# Editing a minibinder against a FeoA family protein

The target is a FeoA family protein from Synergistales, possibly a single domain of it.

Target sequence: MDVSLLRVKDGGWCVIRRMPSGEAALRLEALGLRPGKRIQKISGMPFHGPVTVCVDGRQVAIGHGVAARISVDTNLQGGSEEVCL

Starting binder sequence: GEEILSEKEFQEFLREYKEFFLQAEKKGAIEIPKNVDLNNPEELVEYIKEVKRRFYNPDPPPNAKKGEMVIAETDGPMDVTRLPDGRYRIIYFN

Structure prediction before any mutation:
């Protein structure tokens, strides 16, 4: 059950299932965002502004349009206790 | 790419970027210049343009350390035009 990263609630955990193609994917992969990675949505601007996620304890701010095209799975159990501050 | 926003949608656009900049400054990812008034729409638009230009980089950035915030501005540089009918056109150069 895959949804856009935009639809994940703030604070929600998810696993990346698909990244958009092209140069955006290369930049995000270098930051640790790839299929299979567990991330936490820290905050998201619902309409236009950037989406911030936590990946491996680092915060990454992603442009809204690209974030909309990241597919994630939110059906997770045994969540992480690590908090991205 | 291109978006055309009503006045209400444009105010939401500005509000969302202001909130983002305040959070990013709190995390040390940016330093908002003291001479930029985030409550002034024209000044906020110009600051959004500057941030997008600064952080739009085709080369991969270095890995961030734990606790750091990295801005990966993937929408690219933008321009904003107020249309005669009161709507706003936003063009992204990505």
């Amino acid at each position: 059950m895959d949804v856009s990263l935009l639809r994940v609630k703030d604070g929600g955990w998810c696993v990346i299932r698909r990244m958009p193609s092209g140069e955006a994917a290369l930049r995000l992969e270098a930051l640790g965002l790839r299929p299979g990675k567990r991330i936490q949505k820290i905050s998201g601007m619902p309409f236009h502004g950037p989406v911030t996620v936590c990946v491996d304890g680092r915060q990454v701010a992603i442009g809204h349009g690209v974030a909309a095209r990241i597919s994630v799975d939110t059906n997770l159990q045994g969540g992480s206790e690590e908090v991205c501050l | 790419g291109e978006e055309i926003l009503s006045e209400k949608e444009f105010q939401e656009f500005l509000r969302e970027y202001k909130e983002f900049f305040l959070q990013a400054e709190k995390k040390g990812a940016i330093e908002i210049p003291k001479n930029v008034d985030l409550n002034n729409p024209e000044e906020l638009v110009e600051y959004i343009k500057e941030v997008k230009r600064r952080f739009y980089n085709p080369d991969p950035p270095p890995n961030a350390k734990k606790g750091e915030m990295v801005i990966a501005e993937t929408d690219g540089p933008m321009d904003v035009t107020r249309l005669p009918d009161g709507r706003y056109r936003i063009i992204y150069f990505n």

Every structure and every change in binding here is a prediction, not a measurement.

## Round 1

Q: What is the verdict on isoleucine in place of the binder's Tyr17?

A: Strongly detrimental to predicted binding. In the starting binder, Tyr17 on the first helix rests against target Gly49 and Pro50. The variant cannot be placed reliably, perhaps because isoleucine lacks the reach and flat face of an aromatic ring. The start remains the working design, to which each edit is applied.

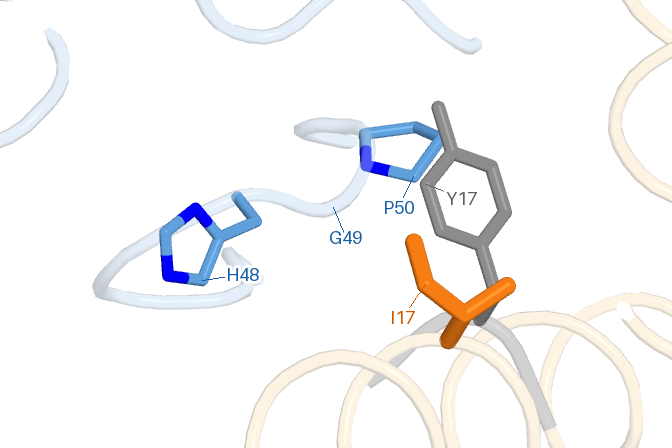
Isoleucine (orange) in place of Tyr17 (gray), overlaid on the earlier pose beside target His48, Gly49 and Pro50 (blue). These views use one predicted model apiece and draw its polar contacts as dashes; only those that persist from model to model count as bonds in the text.

## Round 2

Q: Is binding enhanced by serine in place of the binder's Phe20?

A: No, it is predicted to be greatly diminished. Phe20, also on the first helix, covers target Pro50 and Ala61. Small, polar serine probably leaves this nonpolar patch bare, and no dependable complex emerges. Phe20 stays.

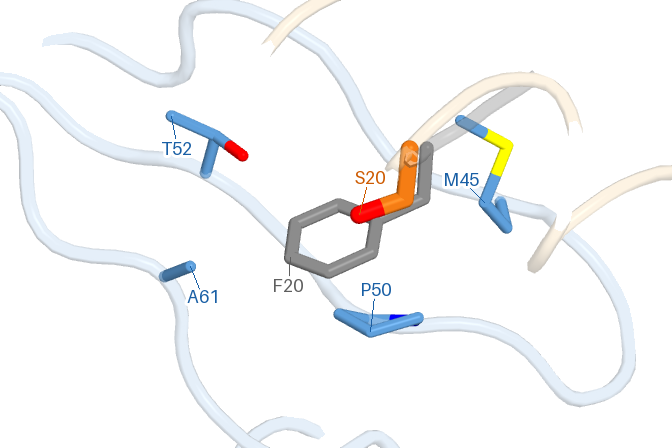
Serine in place of Phe20, overlaid on the earlier pose near target Met45, Pro50, Thr52 and Ala61.

## Round 3

Q: Is valine in place of the binder's Tyr17 bad news for binding?

A: Yes, predicted binding suffers badly. The binder's placement is uncertain, and the edit is dropped. Valine is even shorter than isoleucine, so being hydrophobic seems insufficient without the size to reach target Gly49 and Pro50.

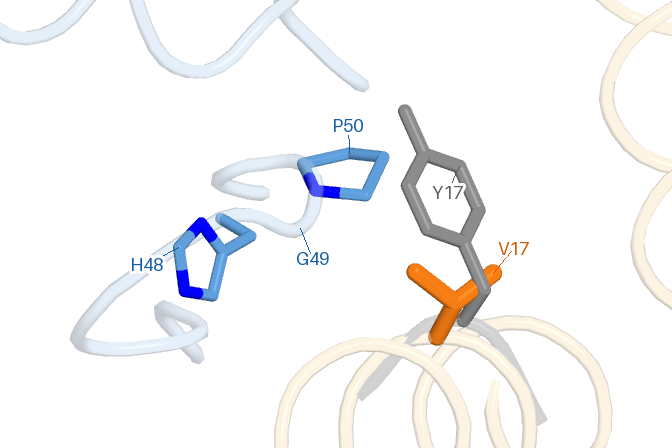
Valine in place of Tyr17, overlaid on the earlier pose near target His48, Gly49 and Pro50.

## Round 4

Q: Does the binder retain less affinity with tyrosine in place of Phe20 and phenylalanine in place of Pro60?

A: Yes, it is predicted to retain far less. No reliable arrangement emerges, and neither edit is kept. Tyrosine's hydroxyl may be unwelcome beside target Pro50 and Ala61. Binder Pro60 has no consistent target contact but may stiffen its loop, so either edit could be responsible.

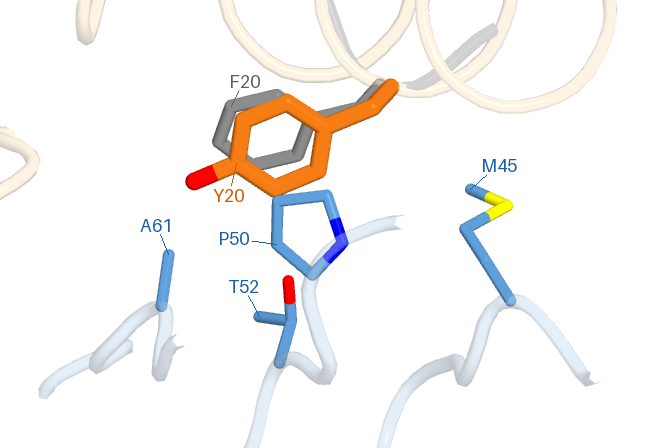
Tyrosine in place of Phe20, overlaid on the earlier pose near target Met45, Pro50 and Ala61.

## Round 5

Q: Assume glutamate in place of the binder's Leu5. Is binding predicted to drop?

A: Yes, steeply. Leu5, on the first strand, lies against target His48, while the variant finds no settled position. A charged side chain may spoil that packing or disturb the binder's own fold. Leu5 stays.

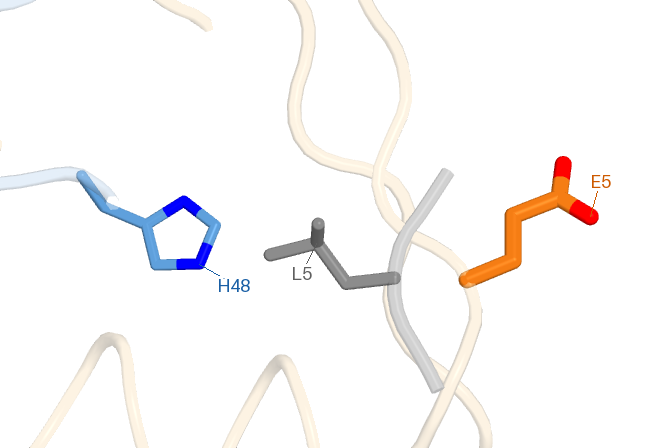
Glutamate in place of Leu5, overlaid on the earlier pose beside target His48.

## Round 6

Q: Evaluate isoleucine in place of Tyr17 with leucine in place of Val70: better binder, worse or equivalent?

A: A far worse binder in the prediction. Val70, on the binder's second strand, touches target Leu31 and forms backbone hydrogen bonds with target Gln59 and Ala61. The variant has no trustworthy placement and is discarded. Isoleucine alone was already very damaging, so leucine's effect is unknown.

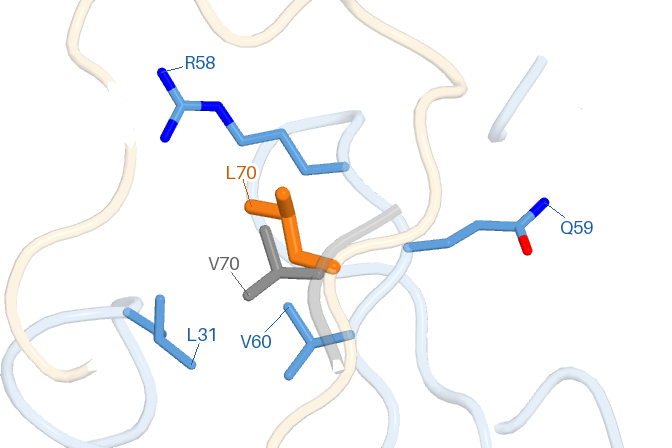
Leucine in place of Val70, near target Leu31, Arg58, Gln59 and Val60.

## Round 7

Q: What is the verdict on a binder with arginine in place of Glu19 and proline in place of Ile71?

A: Strongly detrimental, by prediction. Glu19 on the first helix leans on target Met45, and Ile71 on the second strand grazes target Ala61. Proline may distort the strand that pairs with the target, but the complex is too uncertain to assign blame. Both edits are dropped.

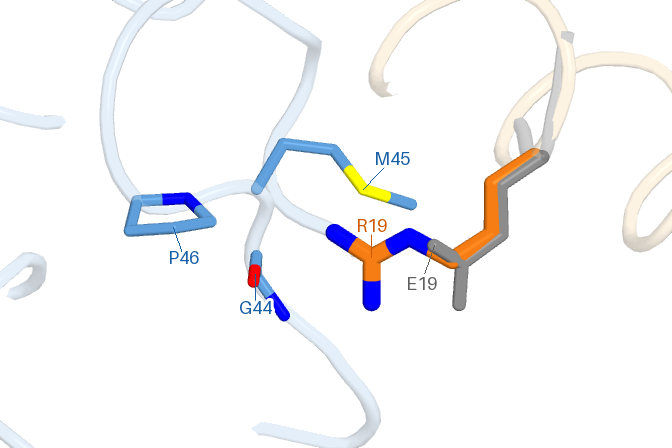
Arginine in place of Glu19, overlaid on the earlier pose near target Gly44, Met45 and Pro46.

## Round 8

Q: Is binding enhanced when the binder has histidine in place of Phe13 and isoleucine in place of Glu68?

A: No, predicted binding is essentially unaltered. The binder shifts, and position 13 on its first helix trades target His48 for Pro46 and Phe47. Loop position 68 loses its backbone hydrogen bond with target Gln59. Elsewhere, binder Phe10 and Tyr17 gain contacts while Leu5, Glu12 and Glu16 lose some. These changes seem to cancel, and the working design stands.

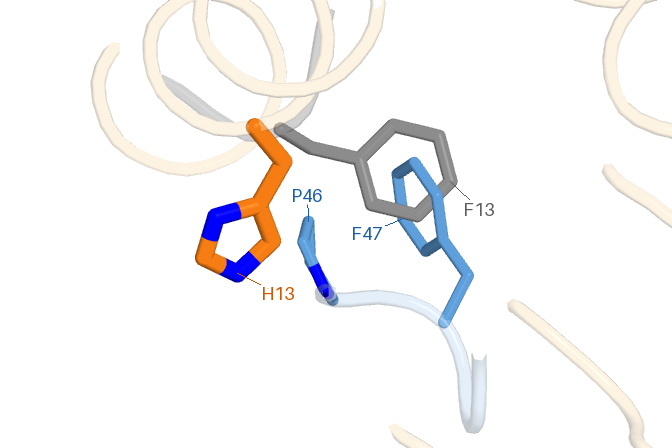
Histidine in place of Phe13, with the old binder overlaid on the new pose near target Pro46 and Phe47.

## Round 9

Q: Are leucine in place of Glu19 and glutamate in place of Asp75 bad news for the binder?

A: No, the predicted news is neutral. Leu19 meets target Met45 as glutamate did, suggesting that this contact needs no charge. In a binder loop, Glu75 still touches target Gly63 and hydrogen-bonds to the Gly65 backbone, but loses the bond to target His64. Neither edit is kept.

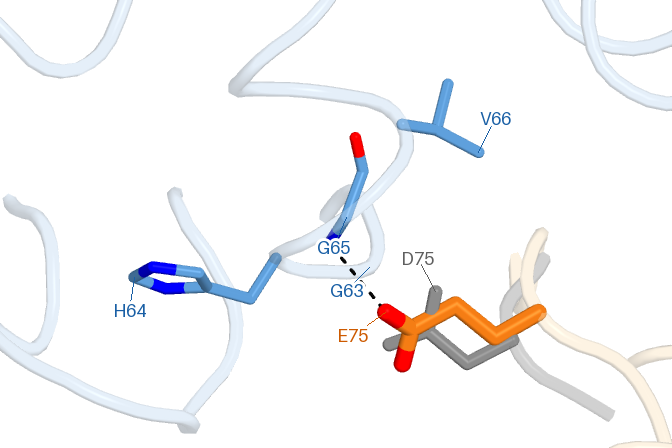
Glutamate in place of Asp75, near target Gly63, His64, Gly65 and Val66.

## Round 10

Q: Does the binder retain less affinity with proline in place of Leu5 and threonine in place of Lys27?

A: Yes, it is expected to retain less. Leu5 contacts target His48, and Lys27 on the first helix contacts target Gln59. Proline can disrupt a strand and threonine suits helices poorly, but without a reliable complex the cause stays open. Both edits are set aside.

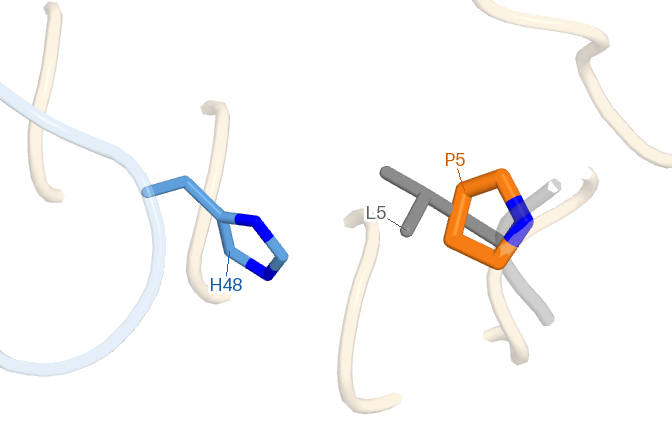
Proline in place of Leu5, overlaid on the earlier pose beside target His48.

## Round 11

Q: Assume histidine in place of the binder's Phe20. Is binding predicted to drop?

A: Yes, sharply. The variant does not dock convincingly, so Phe20 stays. Histidine keeps a ring, but a smaller and more polar one. Taken with serine and tyrosine, this suggests that target Pro50 and Ala61 prefer a large, wholly nonpolar partner.

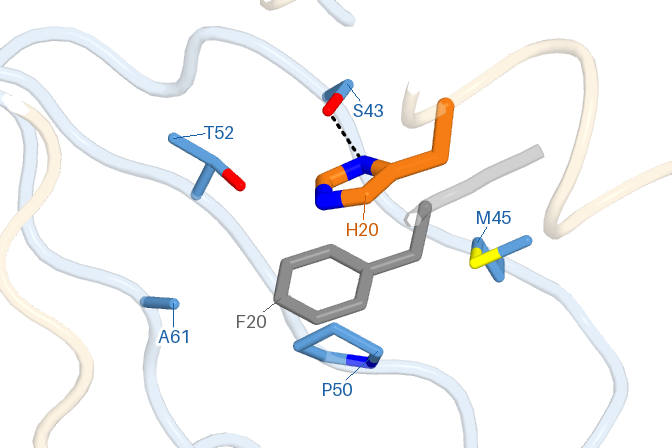
Histidine in place of Phe20, near target Met45, Pro50, Thr52 and Ala61.

## Round 12

Q: Evaluate phenylalanine in place of Met69: better binder, worse or equivalent?

A: Equivalent, as modelled. On the binder's second strand, the ring keeps the contact with target Gln59 and adds Ala61. Meanwhile, binder Leu5 and Phe13 move from target His48 to Phe47. An added contact need not bring a net gain, and Met69 stays.

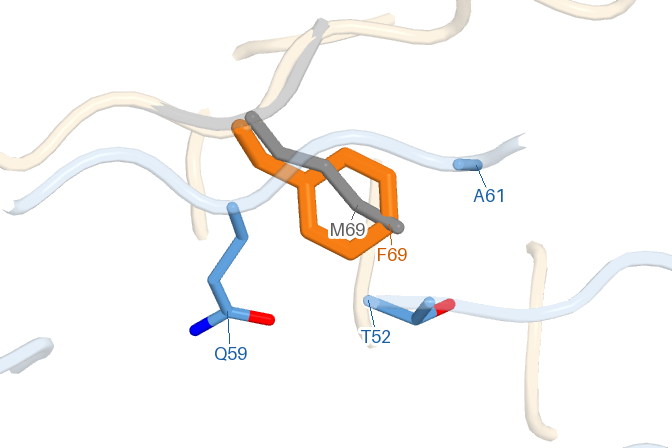
Phenylalanine in place of Met69, near target Thr52, Gln59 and Ala61.

## Round 13

Q: What is the verdict on glutamine in place of the binder's Asn57?

A: Neutral for predicted binding. The backbone of loop residue Asn57 hydrogen-bonds to target Arg27, whereas glutamine only brushes that arginine. The bond appears to contribute little, and the working design is unchanged.

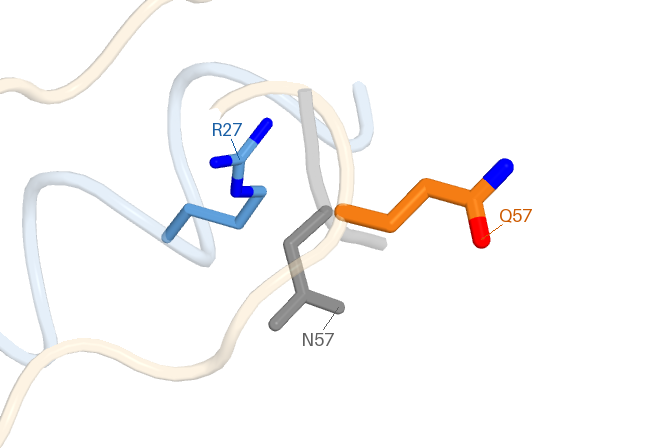
Glutamine in place of Asn57, beside target Arg27.

## Round 14

Q: Is binding enhanced by isoleucine in place of the binder's Phe13?

A: No, it is predicted to be diminished. Position 13 switches from target His48 to Phe47, while binder Glu12 loses its packing against Phe47 and Glu16 its hydrogen bond to that residue's backbone. Since histidine was tolerated alongside another edit, a flat ring may suit this target loop better than a branched chain. Phe13 stays.

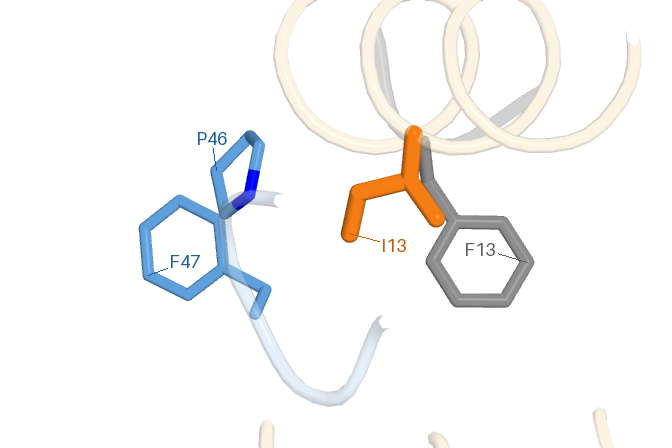
Isoleucine in place of Phe13, with the old binder overlaid on the new pose near target Pro46 and Phe47.

## Round 15

Q: Is leucine in place of the binder's Lys27 bad news for binding?

A: No, good news: predicted binding rises. Leucine only skims target Gln59, where lysine packed, so the local contact does not explain the gain. The benefit may be indirect: binder Val70 now meets target Val60, and binder Glu73 touches target Ala24 and pairs backbones with Gly63. Binder Phe55 and Thr74 let go of target Arg27 and Ala24, respectively. Leu27 joins the working design.

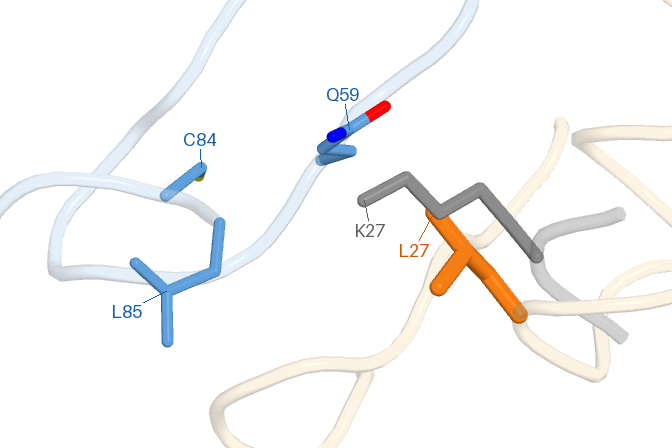
Leucine in place of Lys27, near target Gln59, Cys84 and Leu85.

## Round 16

Q: Does the binder retain less affinity with valine in place of Asn63 and tyrosine in place of Asp75?

A: Yes, its computed affinity is lower. Binder Asp75 hydrogen-bonds to the backbone of target His64 and Gly65 at the start of a helix, a natural site for a carboxylate. Tyrosine gives up those bonds to lie against target Gly65 and Val66. That may be the cost, although binder loop position 63 also loses a faint contact with target Arg58. Neither edit is kept.

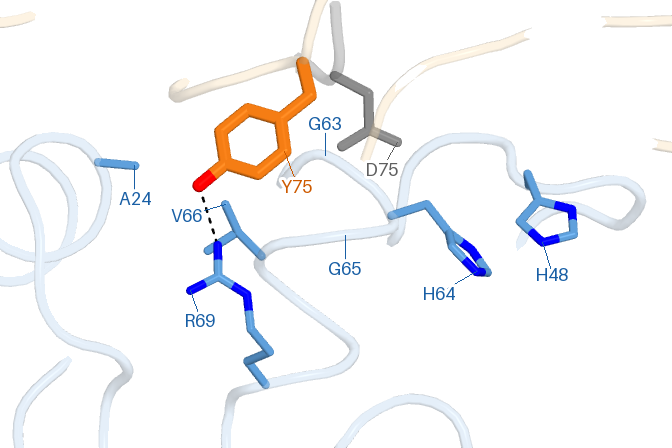
Tyrosine in place of Asp75, near target Gly63, His64, Gly65 and Val66.

## Round 17

Q: Assume the binder has valine in place of Glu12 and tryptophan in place of Tyr17. Is binding predicted to drop?

A: No, it is predicted to rise greatly. On the first helix, Val12 sits against target Phe47, which glutamate only grazed in the working design. Trp17 spans target Met45 and Pro50, where tyrosine met Gly49 and Pro50. Binder Ile71 also settles onto target Ala61. Both edits plausibly improve hydrophobic packing, so neither gets sole credit. Both enter the working design.

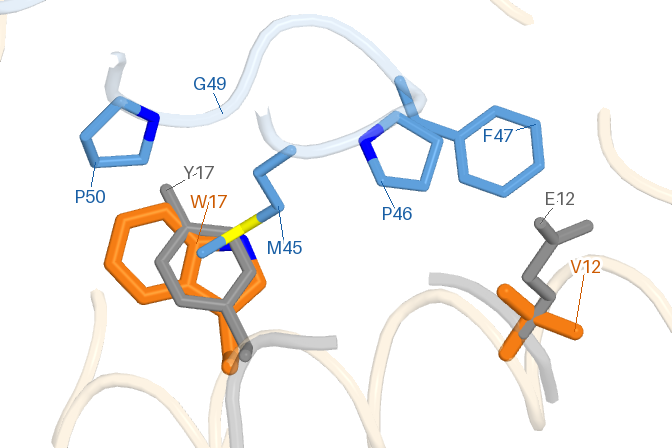
Tryptophan in place of Tyr17 and valine in place of Glu12, near target Met45, Phe47, Gly49 and Pro50.

## Round 18

Q: Evaluate methionine in place of Thr74: better binder, worse or equivalent?

A: A better binder, by prediction. In the working design, loop residue Thr74 hardly reaches target Gly63. The longer, flexible methionine extends to target Pro50, joining binder Trp17 and Phe20. This nonpolar cluster seems to outweigh the lost contacts of binder Val70 with target Val60 and binder Glu73 with target Ala24. Met74 is kept.

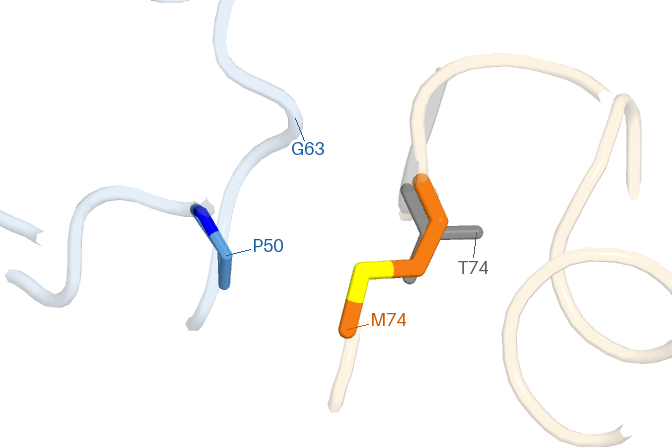
Methionine in place of Thr74, near target Pro50 and Gly63.

## The final design

The best design carries Val12, Trp17, Leu27 and Met74. It is predicted to bind far better than the start, and its interface is modelled with confidence.

Final sequence: GEEILSEKEFQVFLREWKEFFLQAEKLGAIEIPKNVDLNNPEELVEYIKEVKRRFYNPDPPPNAKKGEMVIAEMDGPMDVTRLPDGRYRIIYFN

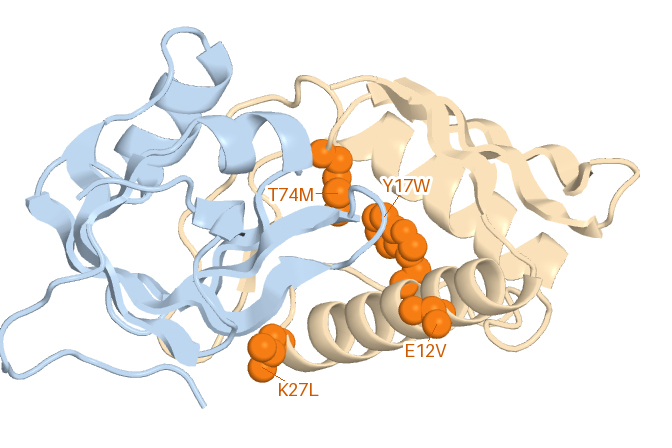
The final complex, with the target pale blue, the binder pale orange and side chains that differ from the start as orange spheres.

## What this target wants

The predictions favor hydrophobic cover for target Met45, Phe47 and Pro50. On the binder, that means a large aromatic at 17, phenylalanine at 20 and methionine at 74, with Leu5, Val12 and a ring at 13 around target Phe47. Leucine is also favored over lysine at binder position 27.

They also favor intact backbone pairing between binder residues 67 to 73 and target Gly57, Gln59, Ala61 and Gly63, followed by an acidic side chain at binder position 75 to cap the target helix. Binder positions 19, 57 and 69 appear to accept some variation.

The predictions argue against short branched side chains at binder positions 13 and 17, polar ones at 20 and glutamate at 5. Proline at 5 or 71 and tyrosine at 75 also look risky, though each appears only alongside another edit.